Mutating an antibody Fv against a cyanobacterial putative restriction endonuclease

The target is a putative restriction endonuclease domain-containing protein from Cyanobacteriota: MNVYTSVKSTSPETEPDGCIRFSDISWEQFEAIEAAFKDFRGVKFFYLDRLLQIMTVSPEHEIIKKTLCMLLEAYMRANGIRFYGKGGPTLGNRELGGRKEPDDSYDIGTQKIVPDIAIEVVITSGGINTLEFYKRLGVLEVWFWQNSQLSLYYLTGENYEQISRSTFLPDLDLELLLRCAKEPDRYDAVTELLANISPV

The starting binder is an antibody Fv: VH: EVQLVESGGGLVQPGGSLRLSCAASGFTFSDYAMHWVRQAPGKGLEWVASIYPGYGISYYADSVKGRFTISADTSKNTAYLQMNSLRAEDTAVYYCARPLYGYSPLGFAYWGQGTLVTVSS VL: DIQMTQSPSSLSASVGDRVTITCRASQSTPYPVAWYQQKPGKAPKLLIYSTSTLQSGVPSRFSGSRSGTDFTLTISSLQPEDFATYYCQQFNIDNKYTFGQGTKVEIK

This is the structural model for those sequences.
């Protein structure tokens, strides 16, 4: 059985994600709910500290995610940076107090258990404290795409701090990446990125 | 409440073998990485091996690769270090350790008391 | 081949002194450092993880910081119970861990 989102829009930027939040949910209740959806596609869960978010992703969400993926991987290949795309594997457990599937994630250099970079596409505001979840996992760098803006956070201790350059991809021009990610034609977006990257 | 207890240390001749155990309690064993760290008498700490039971993945220091094998038995909440082809330089107190969070690489929050391995003829 | 070089290898200081211990990584990576305290005959104790985050129960006189490849442990006002050997540890890109060689702190 598949869960179908009601997506007929030809303008993905006008279709919000469907999102429902519940409070005071035990881990056991969360597991039961998750199991009830085991055969459904297009539903994502985020649980942290007795808060549960259930989300259906929009076509806009998926297009942004795919575009970022294509640009980043093209950049890394062109610059000889070995990477491993981990996609959005389910992370976390009862002992951590949370479970989430990131929109995308990468290991840089070698394969790792905990991703080096996690990427989140945020179409609607609000929700569970995503950075607290990633802090507990030890994910060092978290990228947010929200409102056609890209913000990067690096774990500098107890808290993440916003950074202007990736610690894992220090030569990546984030302004160029952002400009390319806004191109309406994704093929041309990658072509533009590759034509403008500075070899280091 | 979190406890790690090493056992299996002792005296062994060069070229011999020994298996260390780390019995864990107070947490869901399969949710955490387990690490072995050793310390030769009067010397510093040396990381030896790590296992990630949920993924069945292990990593080793170059000094022990090919001779030592880390494993885990989740039904017994126990990690093991099988040490083969032992050398005098393997003489150390062997600690098992667990991260603060799951598989996080950020630091080892819990340590056992250690078990002494002595390799001499 | 990541090395963590600690300095100094030993030091003597008086109660109340500010003590600084430095670890230098042989390669620049984004990975943070953990700091451990070890007293004779005891297992190591985690003081600081993620470069600057104090472990629960660790006094606020301990702090950690980073500048490039240099990581620093500071004890703002040394106490008699701080006599110990201190180790830094870094996770590296090869999924391995490296400890510094240790710094022995002796109180005059």
């Amino acid at each position: 059985m598949n869960v179908y989102t009601s997506v007929k829009s030809t303008s993905p930027e006008t279709e919000p994600d469907g999102c429902i939040r519940f409070s005071d949910i035990s881990w056991e209740q969360f597991e039961a709910i998750e199991a009830a959806f085991k055969d459904f596609r297009g539903v994502k869960f985020f649980y942290l500290d007795r808060l549960l978010q259930i989300m259906t992703v929009s076509p806009e969400h998926e297009i942004i995610k795919k575009t970022l993926c294509m640009l980043l991987e093209a950049y890394m290949r062109a610059n000889g940076i070995r990477f491993y795309g981990k996609g959005g594997p389910t992370l976390g457990n009862r002992e951590l107090g949370g479970r989430k599937e990131p929109d995308d994630s990468y290991d840089i250099g070698t394969q790792k258990i905990v991703p080096d970079i996690a990427i989140e596409v945020v179409i609607t505001s609000g929700g569970i404290n995503t950075l607290e979840f990633y802090k507990r996992l030890g994910v060092l760098e978290v990228w947010f795409w929200q409102n056609s803006q890209l913000s990067l956070y690096y774990l500098t201790g107890e808290n993440y701090e916003q950074i202007s350059r990736s610690t894992f991809l220090p030569d990546l021009d984030l302004e160029l990446l952002l400009r390319c990610a806004k191109e309406p034609d994704r093929y041309d977006a990658v072509t533009e990125l590759l034509a403008n990257i500075s070899p280091v | 409440e979190v406890q790690l207890v090493e056992s299996g240390g002792g005296l062994v001749q060069p070229g011999g073998s020994l298996r260390l155990s780390c019995a864990a309690s107070g947490f869901t064993f399969s949710d955490y990485a387990m690490h072995w760290v050793r310390q030769a008498p009067g010397k510093g700490l040396e990381w030896v091996a790590s296992i990630y039971p949920g993924y069945g993945i292990s990593y080793y220091a170059d000094s022990v690769k090919g001779r030592f094998t880390i494993s885990a038995d989740t039904s017994k909440n126990t990690a093991y270090l099988q040490m083969n082809s032992l050398r005098a330089e393997d003489t150390a107190v062997y600690y098992c350790a667990r991260p603060l969070y799951g598989y996080s690489p950020l630091g080892f929050a819990y340590w056992g008391q250690g078990t002494l391995v002595t390799v001499s003829s | 081949d990541i090395q963590m070089t600690q300095s100094p290898s030993s030091l003597s200081a008086s109660v109340g002194d500010r003590v600084t211990i430095t670890c230098r990584a042989s390669q620049s990576t984004p990975y943070p450092v953990a700091w451990y305290q070890q007293k004779p005959g005891k297992a190591p104790k985690l003081l600081i993880y993620s470069t600057s985050t104090l472990q629960s129960g660790v006094p606020s006189r301990f702090s950690g910081s980073r500048s490039g490849t240099d990581f620093t442990l500071t004890i703002s006002s040394l106490q008699p119970e701080d006599f110990a050997t201190y180790y830094c540890q870094q996770f590296n890109i090869d999924n391995k861990y490296t400890f510094g060689q240790g710094t022995k702190v002796e109180i005059k």

HC and LC mark the binder's heavy and light chains, each numbered sequentially rather than by an antibody scheme. The heavy chain covers the target's Asn93, Glu95, Arg136 and Gly138, and gathers three tyrosines around target Ile113. The light chain lies mostly over loops. Its first CDR sits on a hydrophobic patch at target Leu140 and Phe168, its second hydrogen-bonds to the backbone of target Gly157 and Glu158, and its third reaches target Thr110 and Gln111.

All structures and changes in binding described here are computed predictions, and none has been checked by experiment. Each step mutates the template, meaning the best design so far.

Step 1, HC G54E, gives a predicted loss, and the starting design remains the template. Neither the glycine nor the glutamate holds a contact with the target from this CDR-H2 position, so the contacts offer no explanation.

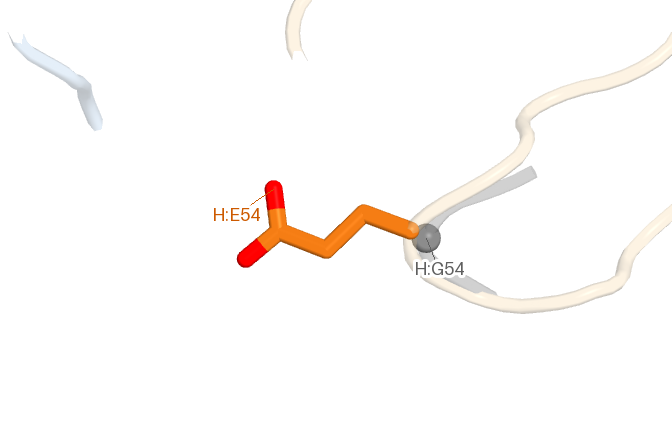
HC G54E has no target residue near enough to draw; close-ups show the old side chain in gray, the new one in orange and target residues in blue. These views use one predicted model apiece and draw its polar contacts as dashes; the text counts only contacts that most of the models share.

Step 2, HC F27K, scores above the template and replaces it. This CDR-H1 position stays off the target as either phenylalanine or lysine. Next door, HC Thr28 loses its hydrogen bond and packing with target Glu95, and farther away LC Tyr31 stops packing against target Lys112. The contacts therefore do not account for the gain.

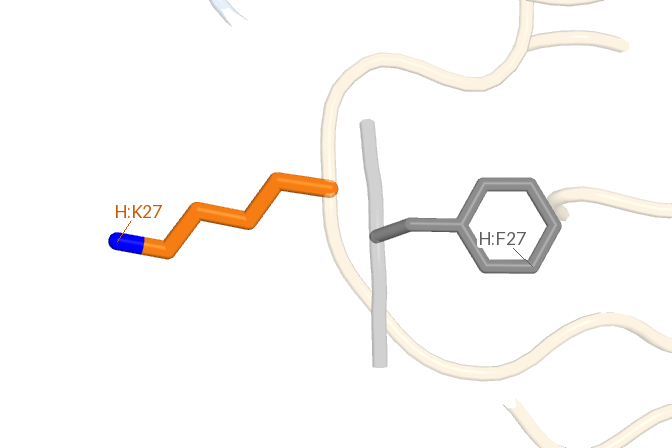
HC F27K, with the old binder laid onto the new pose and no target residue within drawing range.

In step 3, HC Y55F, the predicted effect is strongly negative, and the tyrosine stays. It rests against target Ile113, while the phenylalanine keeps that contact and also reaches target Val114 and Leu137. Removing a hydroxyl beside aliphatic side chains looks chemically reasonable, yet the wider hydrophobic contact brings no benefit here, and the cause of the loss is unclear.

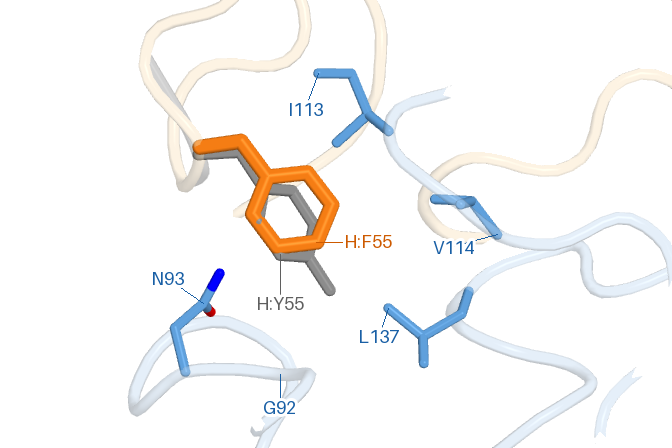
HC Y55F among target Gly92, Asn93, Ile113, Val114 and Leu137, with the old binder laid onto the new pose.

Step 4 combines HC Y32R/L106F with LC Y31H and scores far below the template, so all three are dropped. HC position 32 has no stable contact in either this template or the variant. HC Phe106 trades the leucine's contact with target Gly138 for Leu140 and Leu155. LC His31 still meets target Leu140, but lacks the tyrosine's hydrogen bond to Asp116 and its packing against Phe168. The shorter ring probably cannot span that site, although the loss cannot be assigned to one mutation.

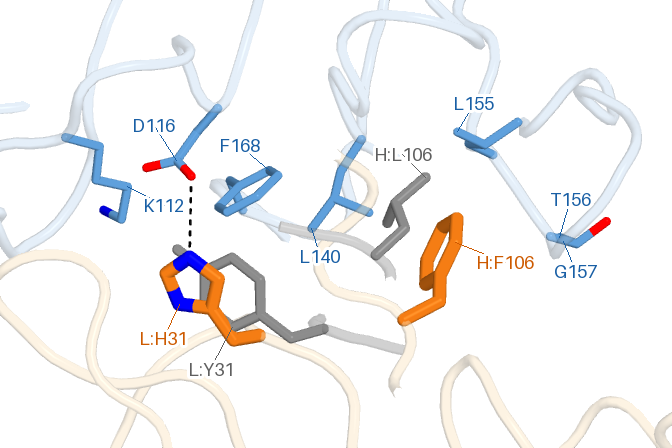
LC Y31H and HC L106F with target Lys112, Asp116, Leu140, Leu155 and Phe168.

Step 5, HC Y32V, brings a predicted gain and joins HC F27K in the template. The tyrosine has no lasting contact by this stage, and the valine only grazes target Glu95. A compact side chain may let CDR-H1 settle more comfortably against that helix, but so light a contact is thin evidence.

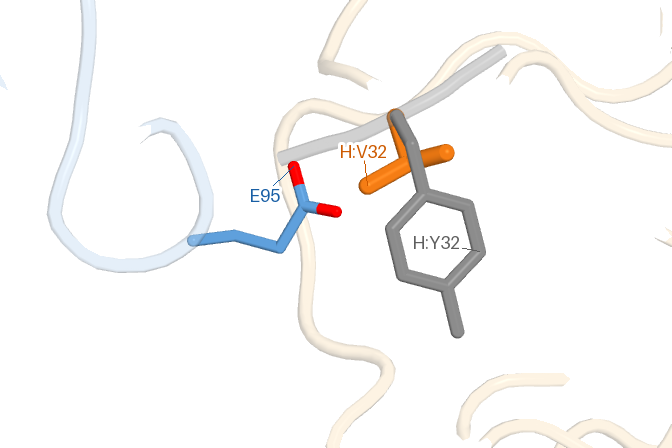
HC Y32V beside target Glu95.

Step 6 is LC N95T, a large predicted loss that is not kept. The asparagine in CDR-L3 hydrogen-bonds to the backbone of target Gln111 and lies against Lys112. Threonine preserves only the packing, presumably because its hydroxyl lacks the amide's reach. More distant contacts go too: HC Tyr101 leaves target Leu96, and LC Ser50 and Thr53 lose their bonds to the backbone of target Gly157.

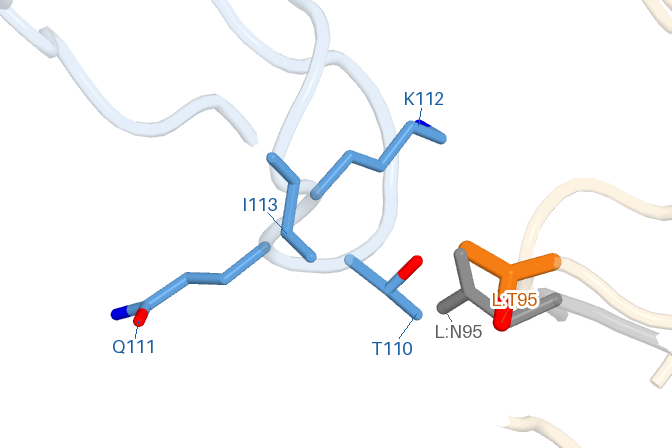
LC N95T against target Thr110, Gln111, Lys112 and Ile113.

Step 7, LC N92F, scores about level with the template, which stands. The asparagine has no regular partner, and the phenylalanine just brushes target Lys112. Elsewhere, HC Tyr103 picks up target Val114, and HC Ser104 packs against target Leu137 and bonds to its backbone. In exchange, HC Ile57 leaves target Ile113 and LC Asn95 lets go of target Gln111 and Lys112. These changes may roughly cancel.

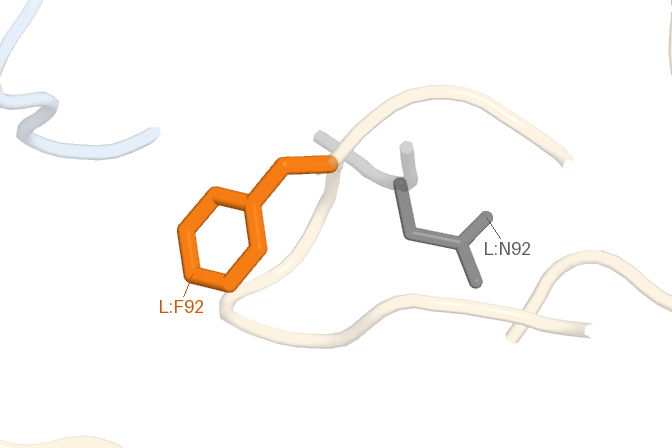
LC N92F, with the old binder laid onto the new pose and no target residue close enough to show.

Step 8 makes HC Y52G/G102A together with LC P32F, and the predicted effect is strongly negative. In the template, HC Tyr52 leans on target Ile113, the HC Gly102 backbone bonds to target Glu95, and LC Pro32 covers target Leu140. The variant cannot be placed reliably on the target and is discarded. Removing a ring, restricting a glycine's backbone or crowding the proline's site could each be responsible.

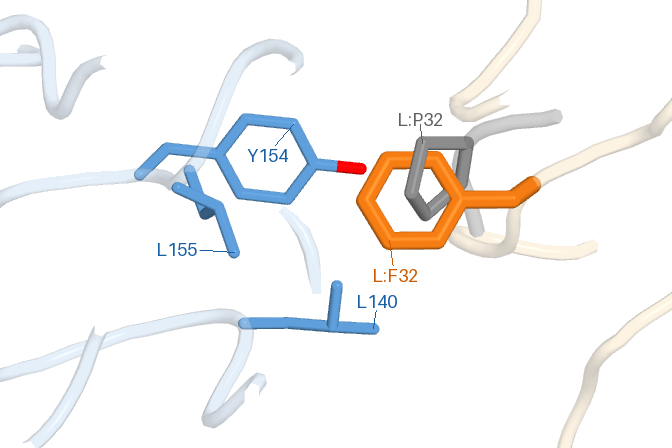
LC P32F near target Leu140, Tyr154 and Leu155.

Step 9, LC N95D, scores far below the template, so the asparagine is retained. Aspartate loses the bond to the backbone of target Gln111 and merely skims that residue, Lys112 and Ile113. HC Tyr101 again leaves target Leu96, and LC Ser50 loses its bond to target Gly157. Aspartate has nearly the shape of asparagine, but its charged side chain cannot donate a hydrogen bond. Taken with the threonine result, this suggests a need for a donor of suitable length.

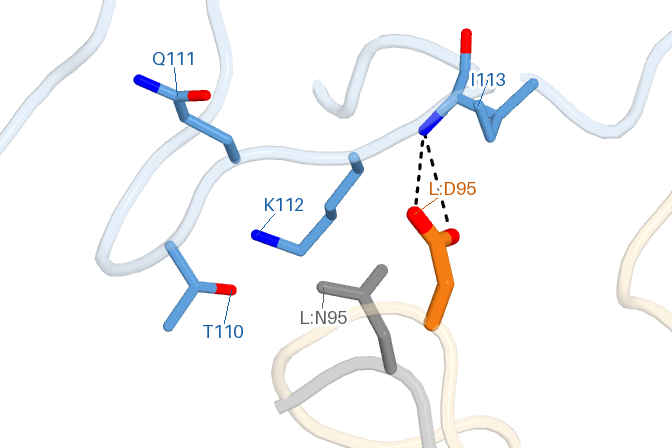
LC N95D alongside target Thr110, Gln111, Lys112 and Ile113.

Step 10, LC Y31E, produces a large predicted loss and is set aside. The tyrosine packs against target Leu140 and hydrogen-bonds to Asp116, whereas the glutamate variant has no dependable pose. The likely problem is that it removes the aromatic surface and brings a negative charge toward the target's aspartate. As a single mutation, it implicates this position more directly than step 4 does.

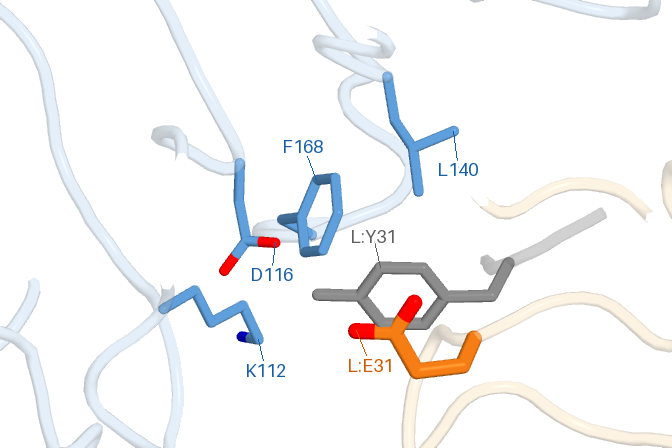
LC Y31E with target Lys112, Asp116, Leu140 and Phe168.

Step 11 combines HC G54E/Y55F with LC F91G and scores above the template, so all three are carried forward. HC Glu54 hydrogen-bonds to target Asn93, where the glycine makes no contact, and HC Phe55 keeps the tyrosine's place on target Ile113. LC position 91 has no steady partner before or after. CDR-H1 also engages further, with HC Thr28 against target Arg94 and HC Asp31 bonded to the backbone of target Arg94 and Glu95.

Both heavy-chain mutations give predicted losses when made singly on earlier templates. Removing the LC Phe91 ring may let the loops rearrange, but that mutation is not tested alone, and the pairing of the two CDR-H2 changes or the updated template could matter as well.

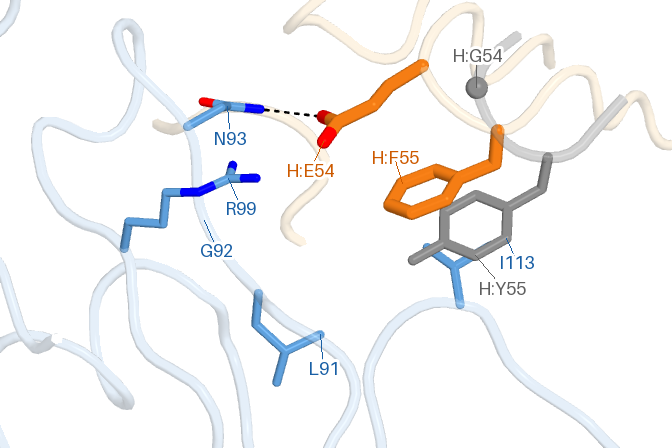
HC G54E/Y55F with target Leu91, Gly92, Asn93, Arg99 and Ile113.

For step 12, HC F55E with LC P30Y/T53H, the predicted loss is large and the template is unchanged. All three original residues touch the target. HC Phe55 sits on Ile113, LC Pro30 fits against Thr167 and Phe168 while its backbone bonds to Tyr154, and LC Thr53 bonds to the backbone of Gly157 and Glu158. No trustworthy pose emerges for the variant. A charge against isoleucine and bulky rings in place of small residues are both plausible causes.

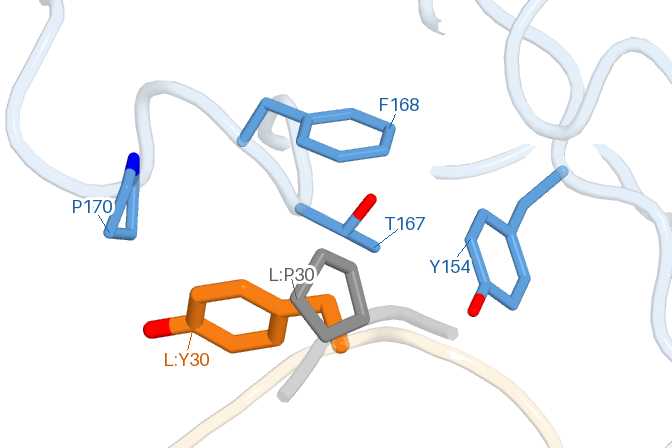
LC P30Y near target Tyr154, Thr167, Phe168 and Pro170.

Step 13, HC L106E with LC P30I/S52I, scores below the template and is not adopted. HC Glu106 still lies on target Gly138, and LC Ile30 reproduces the proline's contacts. LC Ile52 replaces the serine's bond to the backbone of target Thr156 with packing on Thr156 and Gly157, while LC Ser50 and Thr53 lose their bonds to Gly157. Exposed backbone is probably better served by hydroxyls, though the other two mutations may contribute.

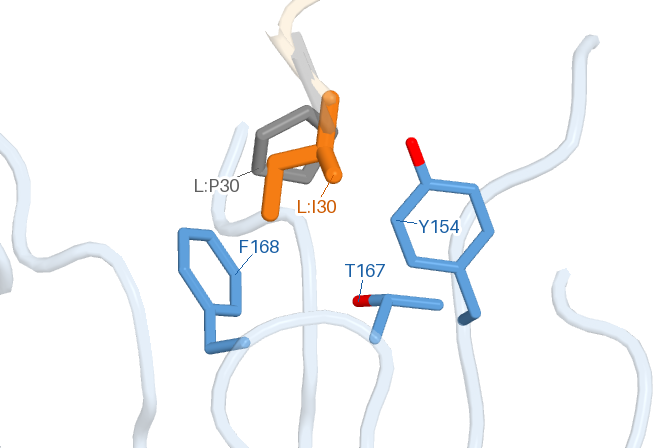
LC P30I against target Tyr154, Thr167 and Phe168.

In step 14, LC T51E, the predicted effect is about neutral, and the template keeps its threonine. That residue makes only glancing contact with target Thr156, and the glutamate finds no steady partner. LC Ser50 gains a backbone-to-backbone hydrogen bond with target Gly157, without evident benefit. The side chain at LC position 51 seems to contribute little.

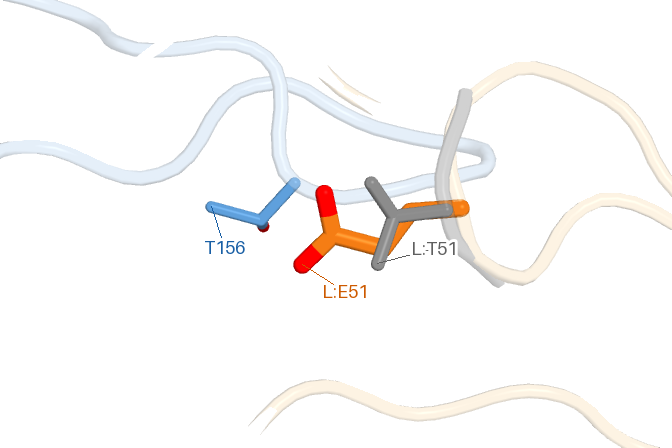
LC T51E beside target Thr156.

Step 15, LC P30Q, scores much the same as the template and is not carried forward. Glutamine retains the backbone bond to target Tyr154 and the packing on Thr167 and Phe168, adding a bond to the Thr167 backbone. LC Ser52 gains a bond to the backbone of target Glu158, and LC Thr53 one to target Lys135. Meanwhile LC Tyr31 loses packing on target Lys112 and Asp116, as does LC Ser50 on target Gly157. The added hydrogen bonds may simply offset the lost packing.

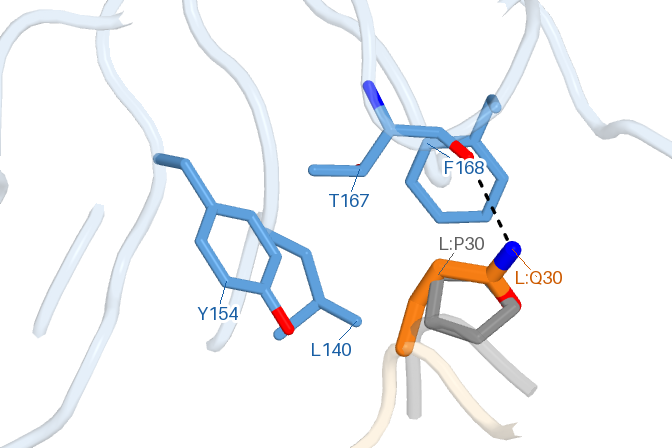
LC P30Q with target Leu140, Tyr154, Thr167 and Phe168.

Step 16 joins HC G102D to LC P32V/S52D and gives a large predicted loss, leaving the template in place. The original residues supply a backbone bond to target Glu95, packing on Leu140 and a bond to the Thr156 backbone, respectively. The variant's position on the target is too uncertain to read contacts from. An aspartate near target Glu95 could be repelled, but the three effects cannot be separated.

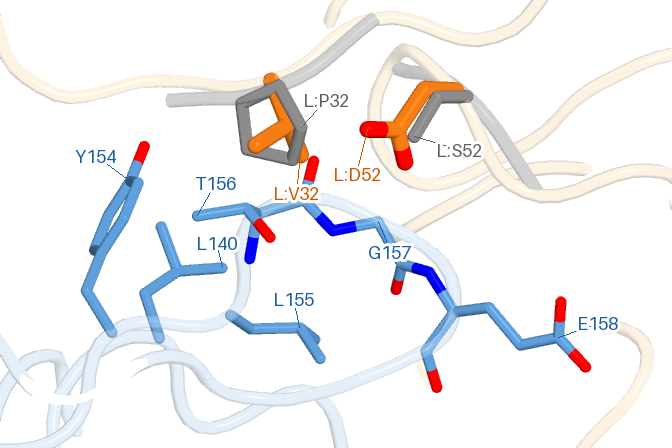
LC P32V/S52D, laid onto the earlier design's pose, with target Leu140 and Tyr154 through Glu158.

The best design overall is the template from step 11, carrying HC F27K/Y32V/G54E/Y55F and LC F91G. It scores far above the start in the predictions, and its interface is confidently modelled: VH: EVQLVESGGGLVQPGGSLRLSCAASGKTFSDVAMHWVRQAPGKGLEWVASIYPEFGISYYADSVKGRFTISADTSKNTAYLQMNSLRAEDTAVYYCARPLYGYSPLGFAYWGQGTLVTVSS VL: DIQMTQSPSSLSASVGDRVTITCRASQSTPYPVAWYQQKPGKAPKLLIYSTSTLQSGVPSRFSGSRSGTDFTLTISSLQPEDFATYYCQQGNIDNKYTFGQGTKVEIK

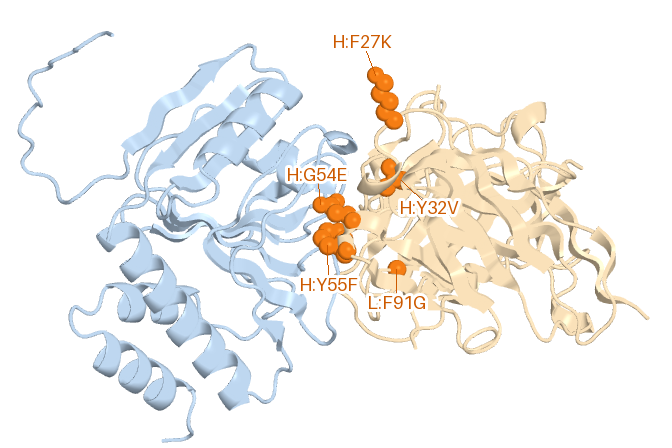
The whole final complex, with the target in pale blue, the binder in pale orange and side chains that differ from the start as orange spheres.

The predictions most clearly favor two light-chain residues. LC Tyr31 offers a ring to target Leu140 and Phe168 and hydrogen bonds to Asp116 and Lys112. LC Asn95 offers a neutral amide to the backbone of target Gln111, and neither threonine nor aspartate substitutes for it. Small hydroxyl side chains at LC 50, 52 and 53 appear to suit the target backbone from Thr156 to Glu158, though that evidence comes from contacts and combined mutations. There is more latitude at LC 30, which accepts glutamine, and LC 51, which accepts glutamate.

On the heavy chain, the favored design surrounds target Ile113 with the hydrophobic surfaces of HC Tyr52, Phe55, Ile57 and Tyr103. It meets target Asn93 through Glu95 with polar groups from HC Asp31, Glu54 and the Gly102 backbone, a salt bridge from HC Arg98, and a compact HC Val32 alongside. HC Lys27 is favored without any steady contact, and HC Glu54 and Phe55 are favored only as part of the set with LC Gly91.

The predictions argue against acidic residues at LC 31 or 95. They also counsel care with HC Gly102 and LC Pro32, since both combinations that replace them leave no reliable pose. Extra contacts alone are a poor reason to keep a mutation against this target.